Target: cupin domain-containing protein from Bacteria, MKMTTTVKNAALDGSDFAPGLREYFEYRDTGVKEATGGMYAAHVIRAVAGKEVEPLWHTHTVGFQLFFVLQGWVEFEYEDIGVVRLEKGGSAFQPPNVRHRELRHSDDLEVLEIVSPAAFATSIVEEK

Starting sequence, a 63-residue minibinder: SEEEREQIRRQLEQARQILAALEEAYDNYEAQGALTPEKKQILESAYAEFQELARELEEALAS

Predicted starting complex, target first:
Amino acid sequence: MKMTTTVKNAALDGSDFAPGLREYFEYRDTGVKEATGGMYAAHVIRAVAGKEVEPLWHTHTVGFQLFFVLQGWVEFEYEDIGVVRLEKGGSAFQPPNVRHRELRHSDDLEVLEIVSPAAFATSIVEEK
Amino acid sequence: SEEEREQIRRQLEQARQILAALEEAYDNYEAQGALTPEKKQILESAYAEFQELARELEEALAS
């Protein structure tokens, strides 16, 4: 398939965020999944106020995963480097199958996530 | 409740869209000669997870 240039601007009122399969985050689509035929996805994730992610250890069966913080902050724990805090402008590359968990985040968190492929399996794993 | 059923319908639609996207990604990687055993395993693992989710959601609507 041939990829085409895709451009999307954000709605000023945030109306372009929608809930995903999990109810504690909302997602704003950038069109990358459609433009790449599912080989990549890029979306902005925002926290839903008053909802917290349970800090369970996870792995992702993914090829590529990058987070880039646009607003607020998030704290992750990684098996290999421990607890980290990402703030605006901070990024995390998560290698395939790395054991990690989210510890906490600000109510105003917004993060760009880029992944390949556009969907992937997630497993809850034992505490470290 | 009717609110819970509507949420299940939305989640089922999302799961079906994910399954379609995984099939498309598989075909695109294959056409590019880039479907390595690792990529195949990643795509097949994801497909199995979302296929099971869709089945569970369909059962919830049928009950």

The structures here are computed models, and every binding outcome is a score read from them, not a measurement.

## Step 1: Q32N

Q32 sits on the binder's first helix, where it packs against the target's M39. The replacement keeps the side-chain amide but shortens it by one carbon.

For the binder in complex with the target, the Q32N variant is predicted to be a strongly affinity-reducing change, so the parent sequence stays as it is. The model no longer gives a trustworthy placement, which leaves no new contacts to read. The old contact alone does not explain so large a drop.

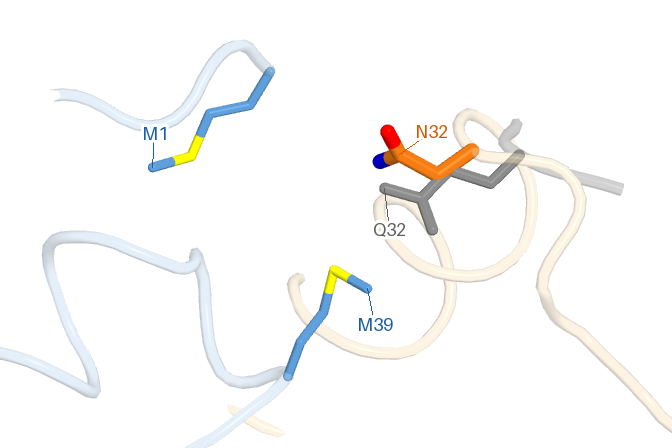
Close-up of Q32N, with the old side chain in gray, the new one in orange and the target's M1 and M39 in blue. Here and below, any dashes link polar atoms that lie close in one sampled model; the text goes by what most predictions agree on, which may be fewer bonds.

## Step 2: Q41M/I42F

Both positions are on the binder's second helix. Q41 only grazes the target's T61, while I42 packs against T61, V62 and P117. The pair puts a thioether chain at 41 and an aromatic ring at 42.

Against the parent sequence, Q41M/I42F is predicted to leave a much poorer binder, and it is not kept. No reliable pose comes out of the model. The phenylalanine ring may be too bulky for the space isoleucine fills, though the two replacements are not separated here.

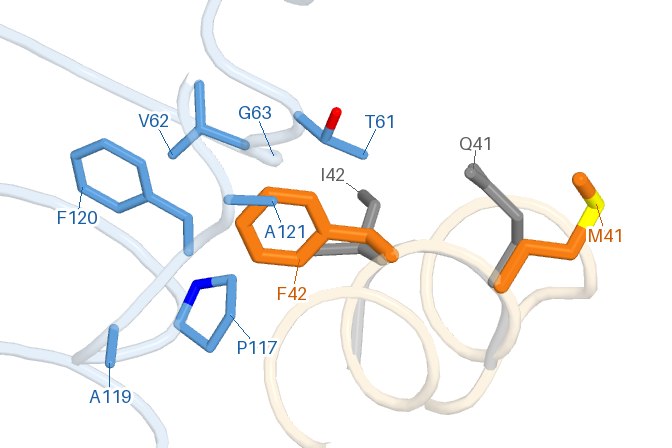
Close-up of Q41M/I42F laid onto the earlier design's pose, with the target's T61, V62, P117 and F120 among the residues drawn.

## Step 3: Q41M/I42M

The parent sequence is still the starting one, so I42 again packs against the target's T61, V62 and P117, with Q41 at the edge near T61. This time both positions become methionine, which is flexible and unbranched.

Q41M/I42M on the binder: predicted binding is far down vs. the parent sequence, which remains in place. Again the binder has no dependable position on the target. Methionine is hydrophobic too, so a loss of greasiness at 42 is not the explanation; its different shape may matter, but Q41M could also contribute.

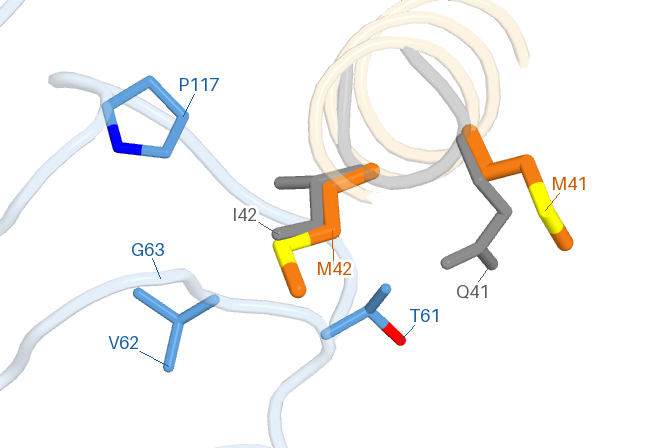
Close-up of Q41M/I42M laid onto the earlier design's pose, with the target's T61, V62, G63 and P117 drawn.

## Step 4: A25H/I42T

A25, on the first helix, makes a backbone-to-backbone H-bond with the target's G37 and packs against G38. I42 has its contacts with T61, V62 and P117. The replacements put a larger, polar ring at 25 and a smaller, more polar side chain at 42.

If A25H/I42T is introduced, the expected verdict for binding is a large impairment. The parent sequence carries on unchanged. The modelled complex is too uncertain to show what replaces the old contacts. Histidine may crowd the close approach that alanine allows, but the step cannot divide the blame.

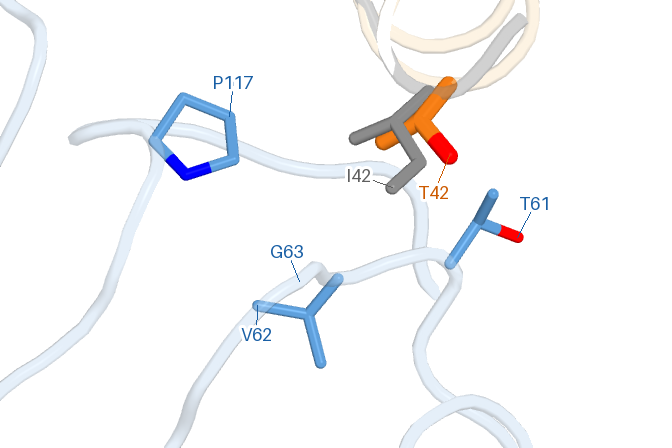
Close-up of I42T laid onto the earlier design's pose, with the target's T61, V62, G63 and P117 drawn.

## Step 5: Q14N/I42T

Q14 is on the first helix. Its side chain H-bonds to the backbone of the target's P19 and packs against L21. The replacement there is a shorter amide, and I42 again becomes threonine.

For the binder in complex with the target, the Q14N/I42T variant is predicted to be a strongly affinity-reducing change, and the parent sequence is retained. The interface cannot be read with confidence. Threonine offers less hydrophobic surface than isoleucine, a likely cost beside V62 and P117, but Q14N may share in the loss.

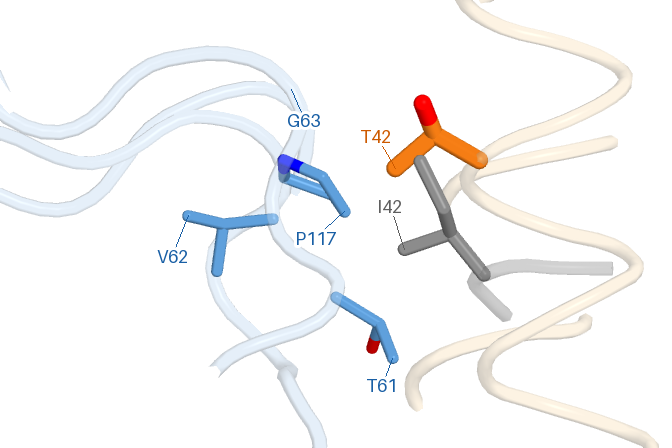
Close-up of I42T, with the target's T61, V62, G63 and P117 drawn.

## Step 6: L22M

L22, on the first helix, packs against the target's A119. Methionine is also hydrophobic, but longer and more flexible.

Against the parent sequence, L22M is predicted to leave a much poorer binder, so leucine stays. The model finds no placement that can be trusted. With one modest contact at stake and a similar side chain replacing it, the contacts do not account for the size of the loss.

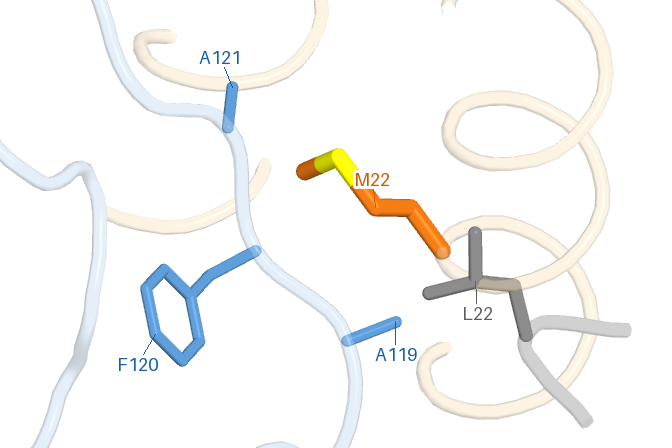
Close-up of L22M, with the target's A119, F120 and A121 drawn.

## Step 7: Q32L/F50I

Q32 packs against the target's M39 from the first helix, and F50 packs against L21 from the second. Here position 32 loses its amide, and position 50 trades an aromatic ring for a smaller branched chain.

Q32L/F50I on the binder: predicted binding is far down vs. the parent sequence, and neither replacement is carried forward. The modelled pose is again unreliable. Leucine cannot H-bond through its side chain, which may count against it at 32, but the effect of F50I is not isolated.

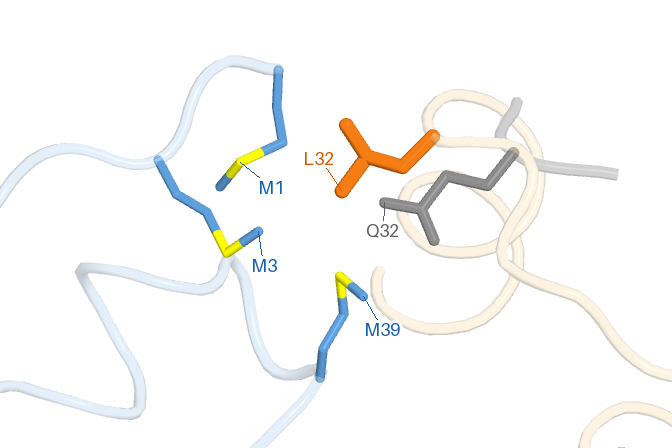
Close-up of Q32L, with the target's M1, M3 and M39 drawn.

## Step 8: L43F/L53I

Both leucines lie on the second helix: L43 packs against the target's P117 and L53 against L21. One becomes a larger aromatic residue, the other a branched isomer of the same size.

If L43F/L53I is introduced, the expected verdict for binding is a large impairment, and the parent sequence holds. No firm set of contacts emerges. The ring at 43 may be too large beside P117, although L53I could be involved as well.

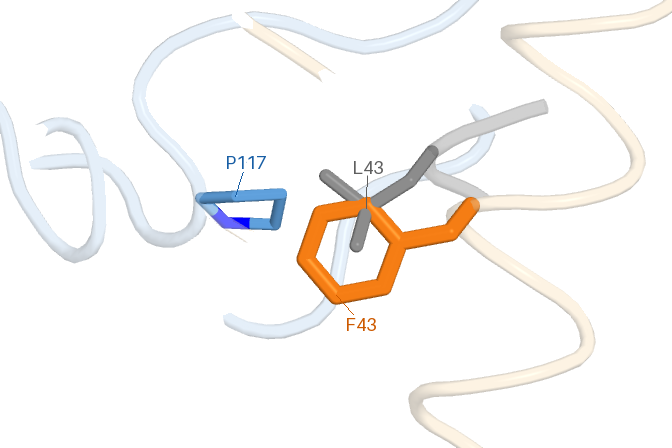
Close-up of L43F, with the target's P117 drawn.

## Step 9: Q32N/F50M

Q32N returns, now joined by F50M. In the parent sequence Q32 packs against the target's M39 and F50 against L21.

For the binder in complex with the target, the Q32N/F50M variant is predicted to be an affinity-enhancing change, and it becomes the new parent sequence. The binder shifts on the target. N32 now H-bonds to the backbone of M1 while still packing against M39, and M50 packs against A121. Elsewhere, N28 H-bonds to the backbone of M1, K39 H-bonds to S116, and I42 reaches G63. In exchange, the contacts of Q14 with the P19 backbone, L22 with A119, and A25 with the G37 backbone are lost.

Q32N alone was predicted to be harmful, so it does not explain the gain by itself. F50M has not been tried alone, so the credit belongs to the pair.

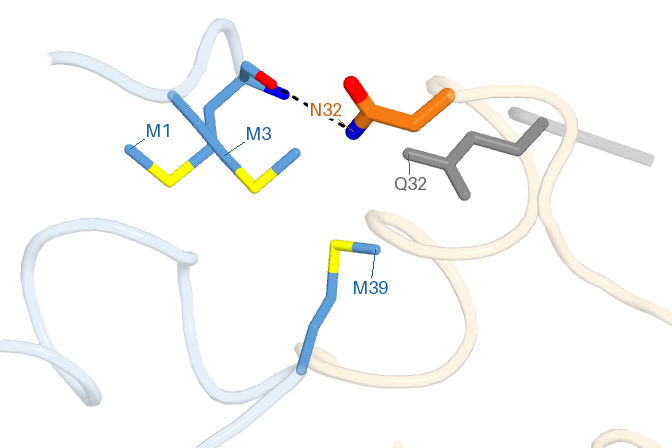
Close-up of Q32N, with the target's M1, M3 and M39 drawn.

## Step 10: L43Y/M50R

L43 packs against the target's P117, and M50, new to the parent sequence, packs against A121. The replacements are a large aromatic residue with a hydroxyl and a long, positively charged one.

Against the parent sequence, L43Y/M50R is predicted to leave a much poorer binder, and it is dropped. The model offers no settled pose. Tyrosine, like phenylalanine before it, may be too bulky at 43, but M50R is an equally open suspect.

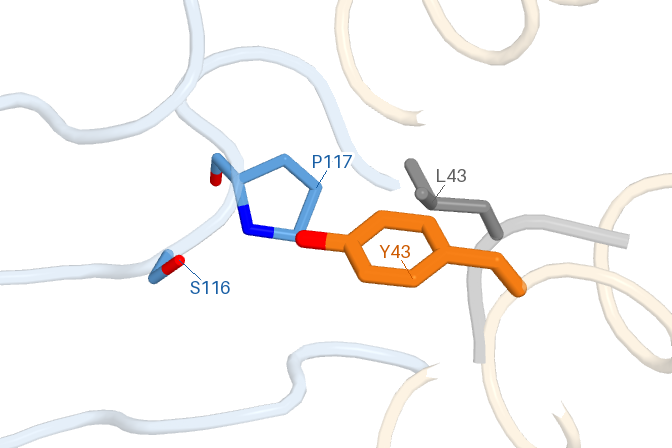
Close-up of L43Y, with the target's S116 and P117 drawn.

## Step 11: Q11E/Y29F

Both positions are on the first helix. Q11 has no steady contact with the target in this parent sequence. Y29 packs against M39 and H-bonds to the backbone of M39 and to S116. Q11E adds a negative charge; Y29F removes only a hydroxyl.

Q11E/Y29F on the binder: predicted binding is up vs. the parent sequence, and both replacements are kept. F29 gives up the two H-bonds and packs against M39 and Y40, while E11 still has no steady contact. Packing by the less polar ring may repay the lost H-bonds, though the step does not separate Y29F from Q11E.

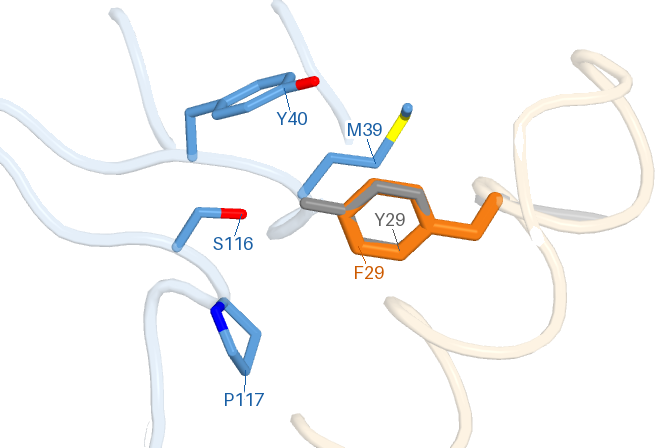
Close-up of Y29F, with the target's M39, Y40, S116 and P117 drawn.

## Step 12: A46S

A46, on the second helix, packs against the target's T61. Serine is nearly as small but brings a hydroxyl.

If A46S is introduced, the expected verdict for binding is improvement, and serine joins the parent sequence. S46 keeps its packing on T61 and H-bonds to the backbone of T61 and A121. I18 also gains packing on F120, L22 regains A119, and E49 gains an H-bond to S123. This is a single replacement, so the predicted gain can be assigned to it; the likely reason is a small polar group meeting exposed backbone.

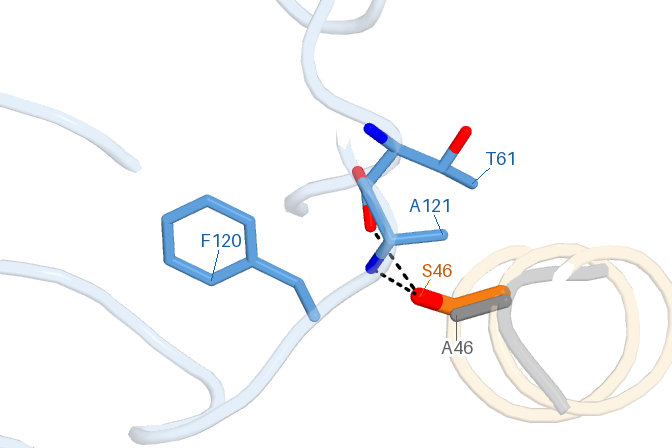
Close-up of A46S, with the target's T61, F120 and A121 drawn.

## Step 13: S45T/M50E

S45 sits on the second helix at the margin of the target's T61, and M50 packs against A121. The first replacement adds a methyl group, the second a negative charge.

For the binder in complex with the target, the S45T/M50E variant is predicted to be an affinity-neutral change, so the parent sequence is left alone. T45 now packs against T61, but E50 makes only marginal contact with F120, A121 and T122, and E49 loses its contacts with A121 and S123. These gains and losses may roughly cancel.

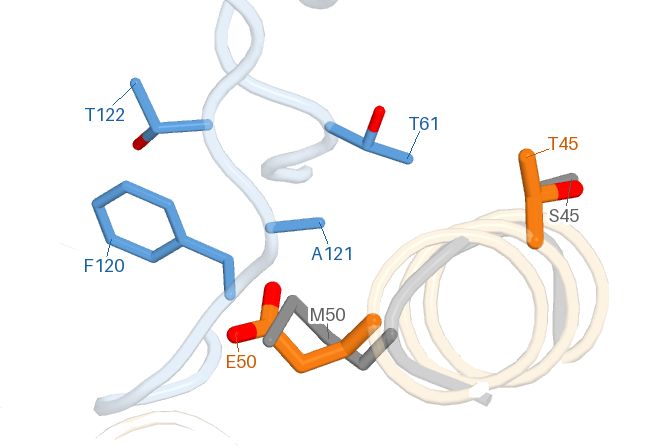
Close-up of S45T/M50E, with the target's T61, F120, A121 and T122 drawn.

## Step 14: I42T

In the current pose I42 packs against the target's V62, G63 and P96. Threonine is now tried there on its own.

Against the parent sequence, I42T is predicted to leave a poorer binder, and isoleucine stays. T42 still touches V62 and G63 but loses P96, and L22 loses A119. Threonine's smaller hydrophobic surface is a plausible cause, and here no second replacement clouds the reading.

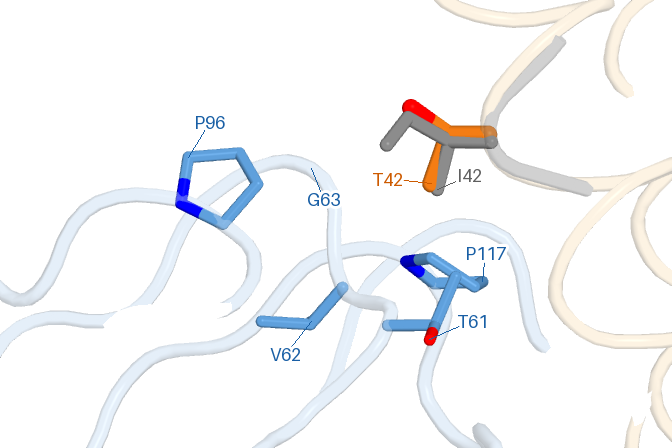
Close-up of I42T, with the target's T61, V62, G63, P96 and P117 drawn.

## Step 15: N32F/S46T

N32 H-bonds to the backbone of the target's M1. S46 H-bonds to the backbone of T61 and A121 and packs against T61. The replacements are a large aromatic ring and a hydroxyl residue with an extra methyl group.

N32F/S46T on the binder: predicted binding is far down vs. the parent sequence, which is kept. F32 packs against M1, M3 and M39, and T46 H-bonds to T61 and packs against T61 and F120. Lost are the backbone H-bonds from 32 and 46, N28's H-bond to the M1 backbone, and the packing of I18 on F120 and I42 on V62. The added greasy contact probably does not repay the lost polar ones, but the two replacements remain entangled.

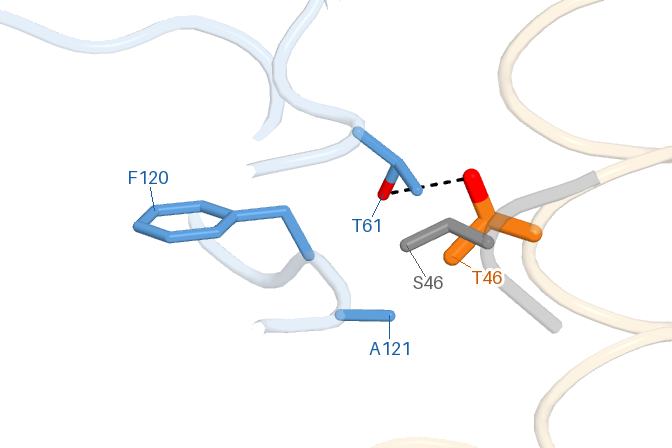
Close-up of S46T, with the target's T61, F120 and A121 drawn.

## Step 16: A21T/A25R

These first-helix alanines lie close to the target without firm contacts: A21 near A119, and A25 near G37, G38, M39 and P117. Threonine is somewhat larger, arginine much larger and charged.

If A21T/A25R is introduced, the expected verdict for binding is a large impairment, and both alanines remain. The model cannot place this variant convincingly. Added bulk where the helix runs close to the target is a likely problem, without showing which position matters more.

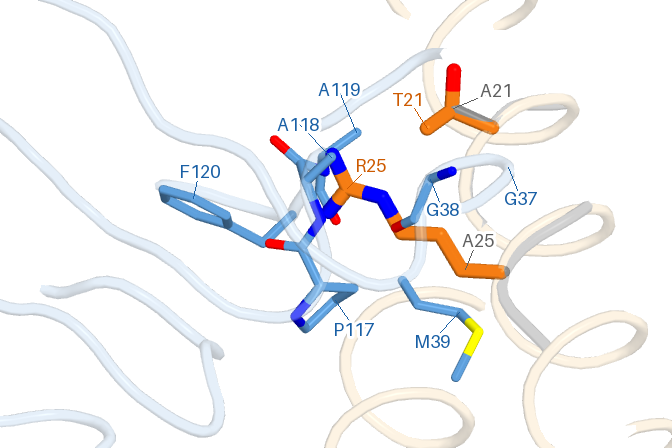
Close-up of A21T/A25R laid onto the earlier design's pose, with the target's G37, G38, M39, P117 and A119 among the residues drawn.

## Step 17: M50E

M50 packs against the target's A121. Glutamate is now tested there without a partner.

For the binder in complex with the target, the M50E variant is predicted to be an affinity-neutral change, and methionine is kept. E50 only skims A121 and T122. The packing on A121 therefore seems to add little, and a negative charge is tolerated.

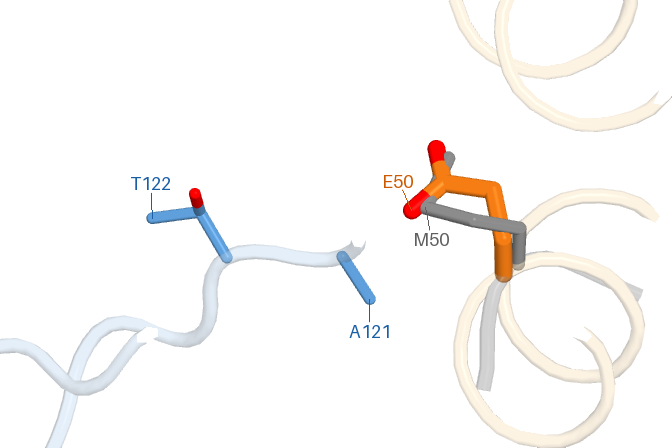
Close-up of M50E, with the target's A121 and T122 drawn.

## Step 18: E4R

E4 lies near the start of the first helix and has no steady contact with the target. The replacement reverses its charge.

Against the parent sequence, E4R is predicted to leave an essentially unchanged binder, and glutamate stays. R4 finds no steady contact either, which fits a position outside the interface.

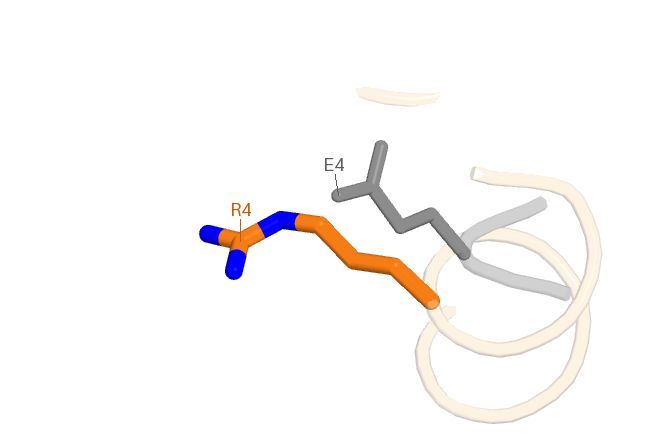
Close-up of E4R, where no target residue is close enough to be drawn.

## The best sequence

The best design is the parent sequence set at step 12. It differs from the start by Q11E, Y29F, Q32N, A46S and F50M, and its predicted binding is far better than that of the starting sequence.

Final sequence: SEEEREQIRRELEQARQILAALEEAYDNFEANGALTPEKKQILESSYAEMQELARELEEALAS

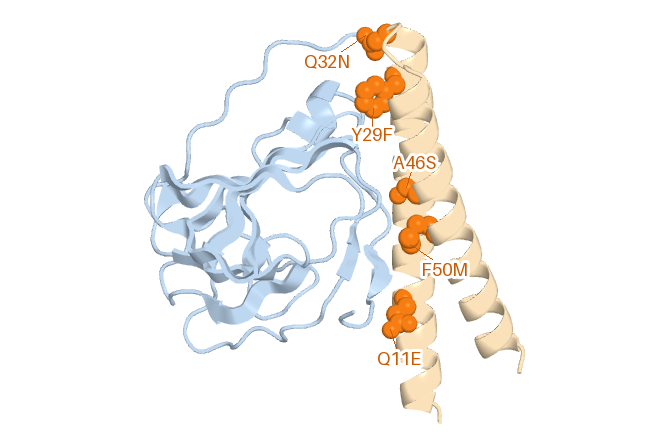
The whole final complex, with the target in pale blue, the binder in pale orange and the side chains that differ from the start as orange spheres.

## What this target wants from a binder

The predictions favor two helices that combine modest hydrophobic packing with small polar side chains reaching exposed target backbone.

On the second helix, position 42 favors isoleucine against V62, G63 and P96. Threonine alone is predicted to be worse, and phenylalanine and methionine did poorly alongside Q41M. Position 43 favors leucine beside P117; both larger aromatic residues came out badly, though always with a partner. Position 46 has the clearest lesson: serine beats alanine by itself, with H-bonds to the backbone of T61 and A121. Position 50 is permissive. Methionine and glutamate are predicted to be about equal, while arginine failed only in company with L43Y.

On the first helix, position 32 favors asparagine, which H-bonds to the M1 backbone, but only in the context that includes F50M. Leucine and phenylalanine fared badly there in paired steps. Position 29 suits an aromatic ring against M39 and Y40, and phenylalanine may do better than tyrosine. Position 22 favors leucine over methionine, although the contacts do not say why. Positions 21 and 25 are best left as alanine, since larger side chains there appeared only in losing pairs.

The predictions therefore advise against bulk where the helices run close to the target, and against giving up backbone H-bonds for extra greasy contact. They also suggest retesting a failed replacement when the pose changes, as Q32N shows.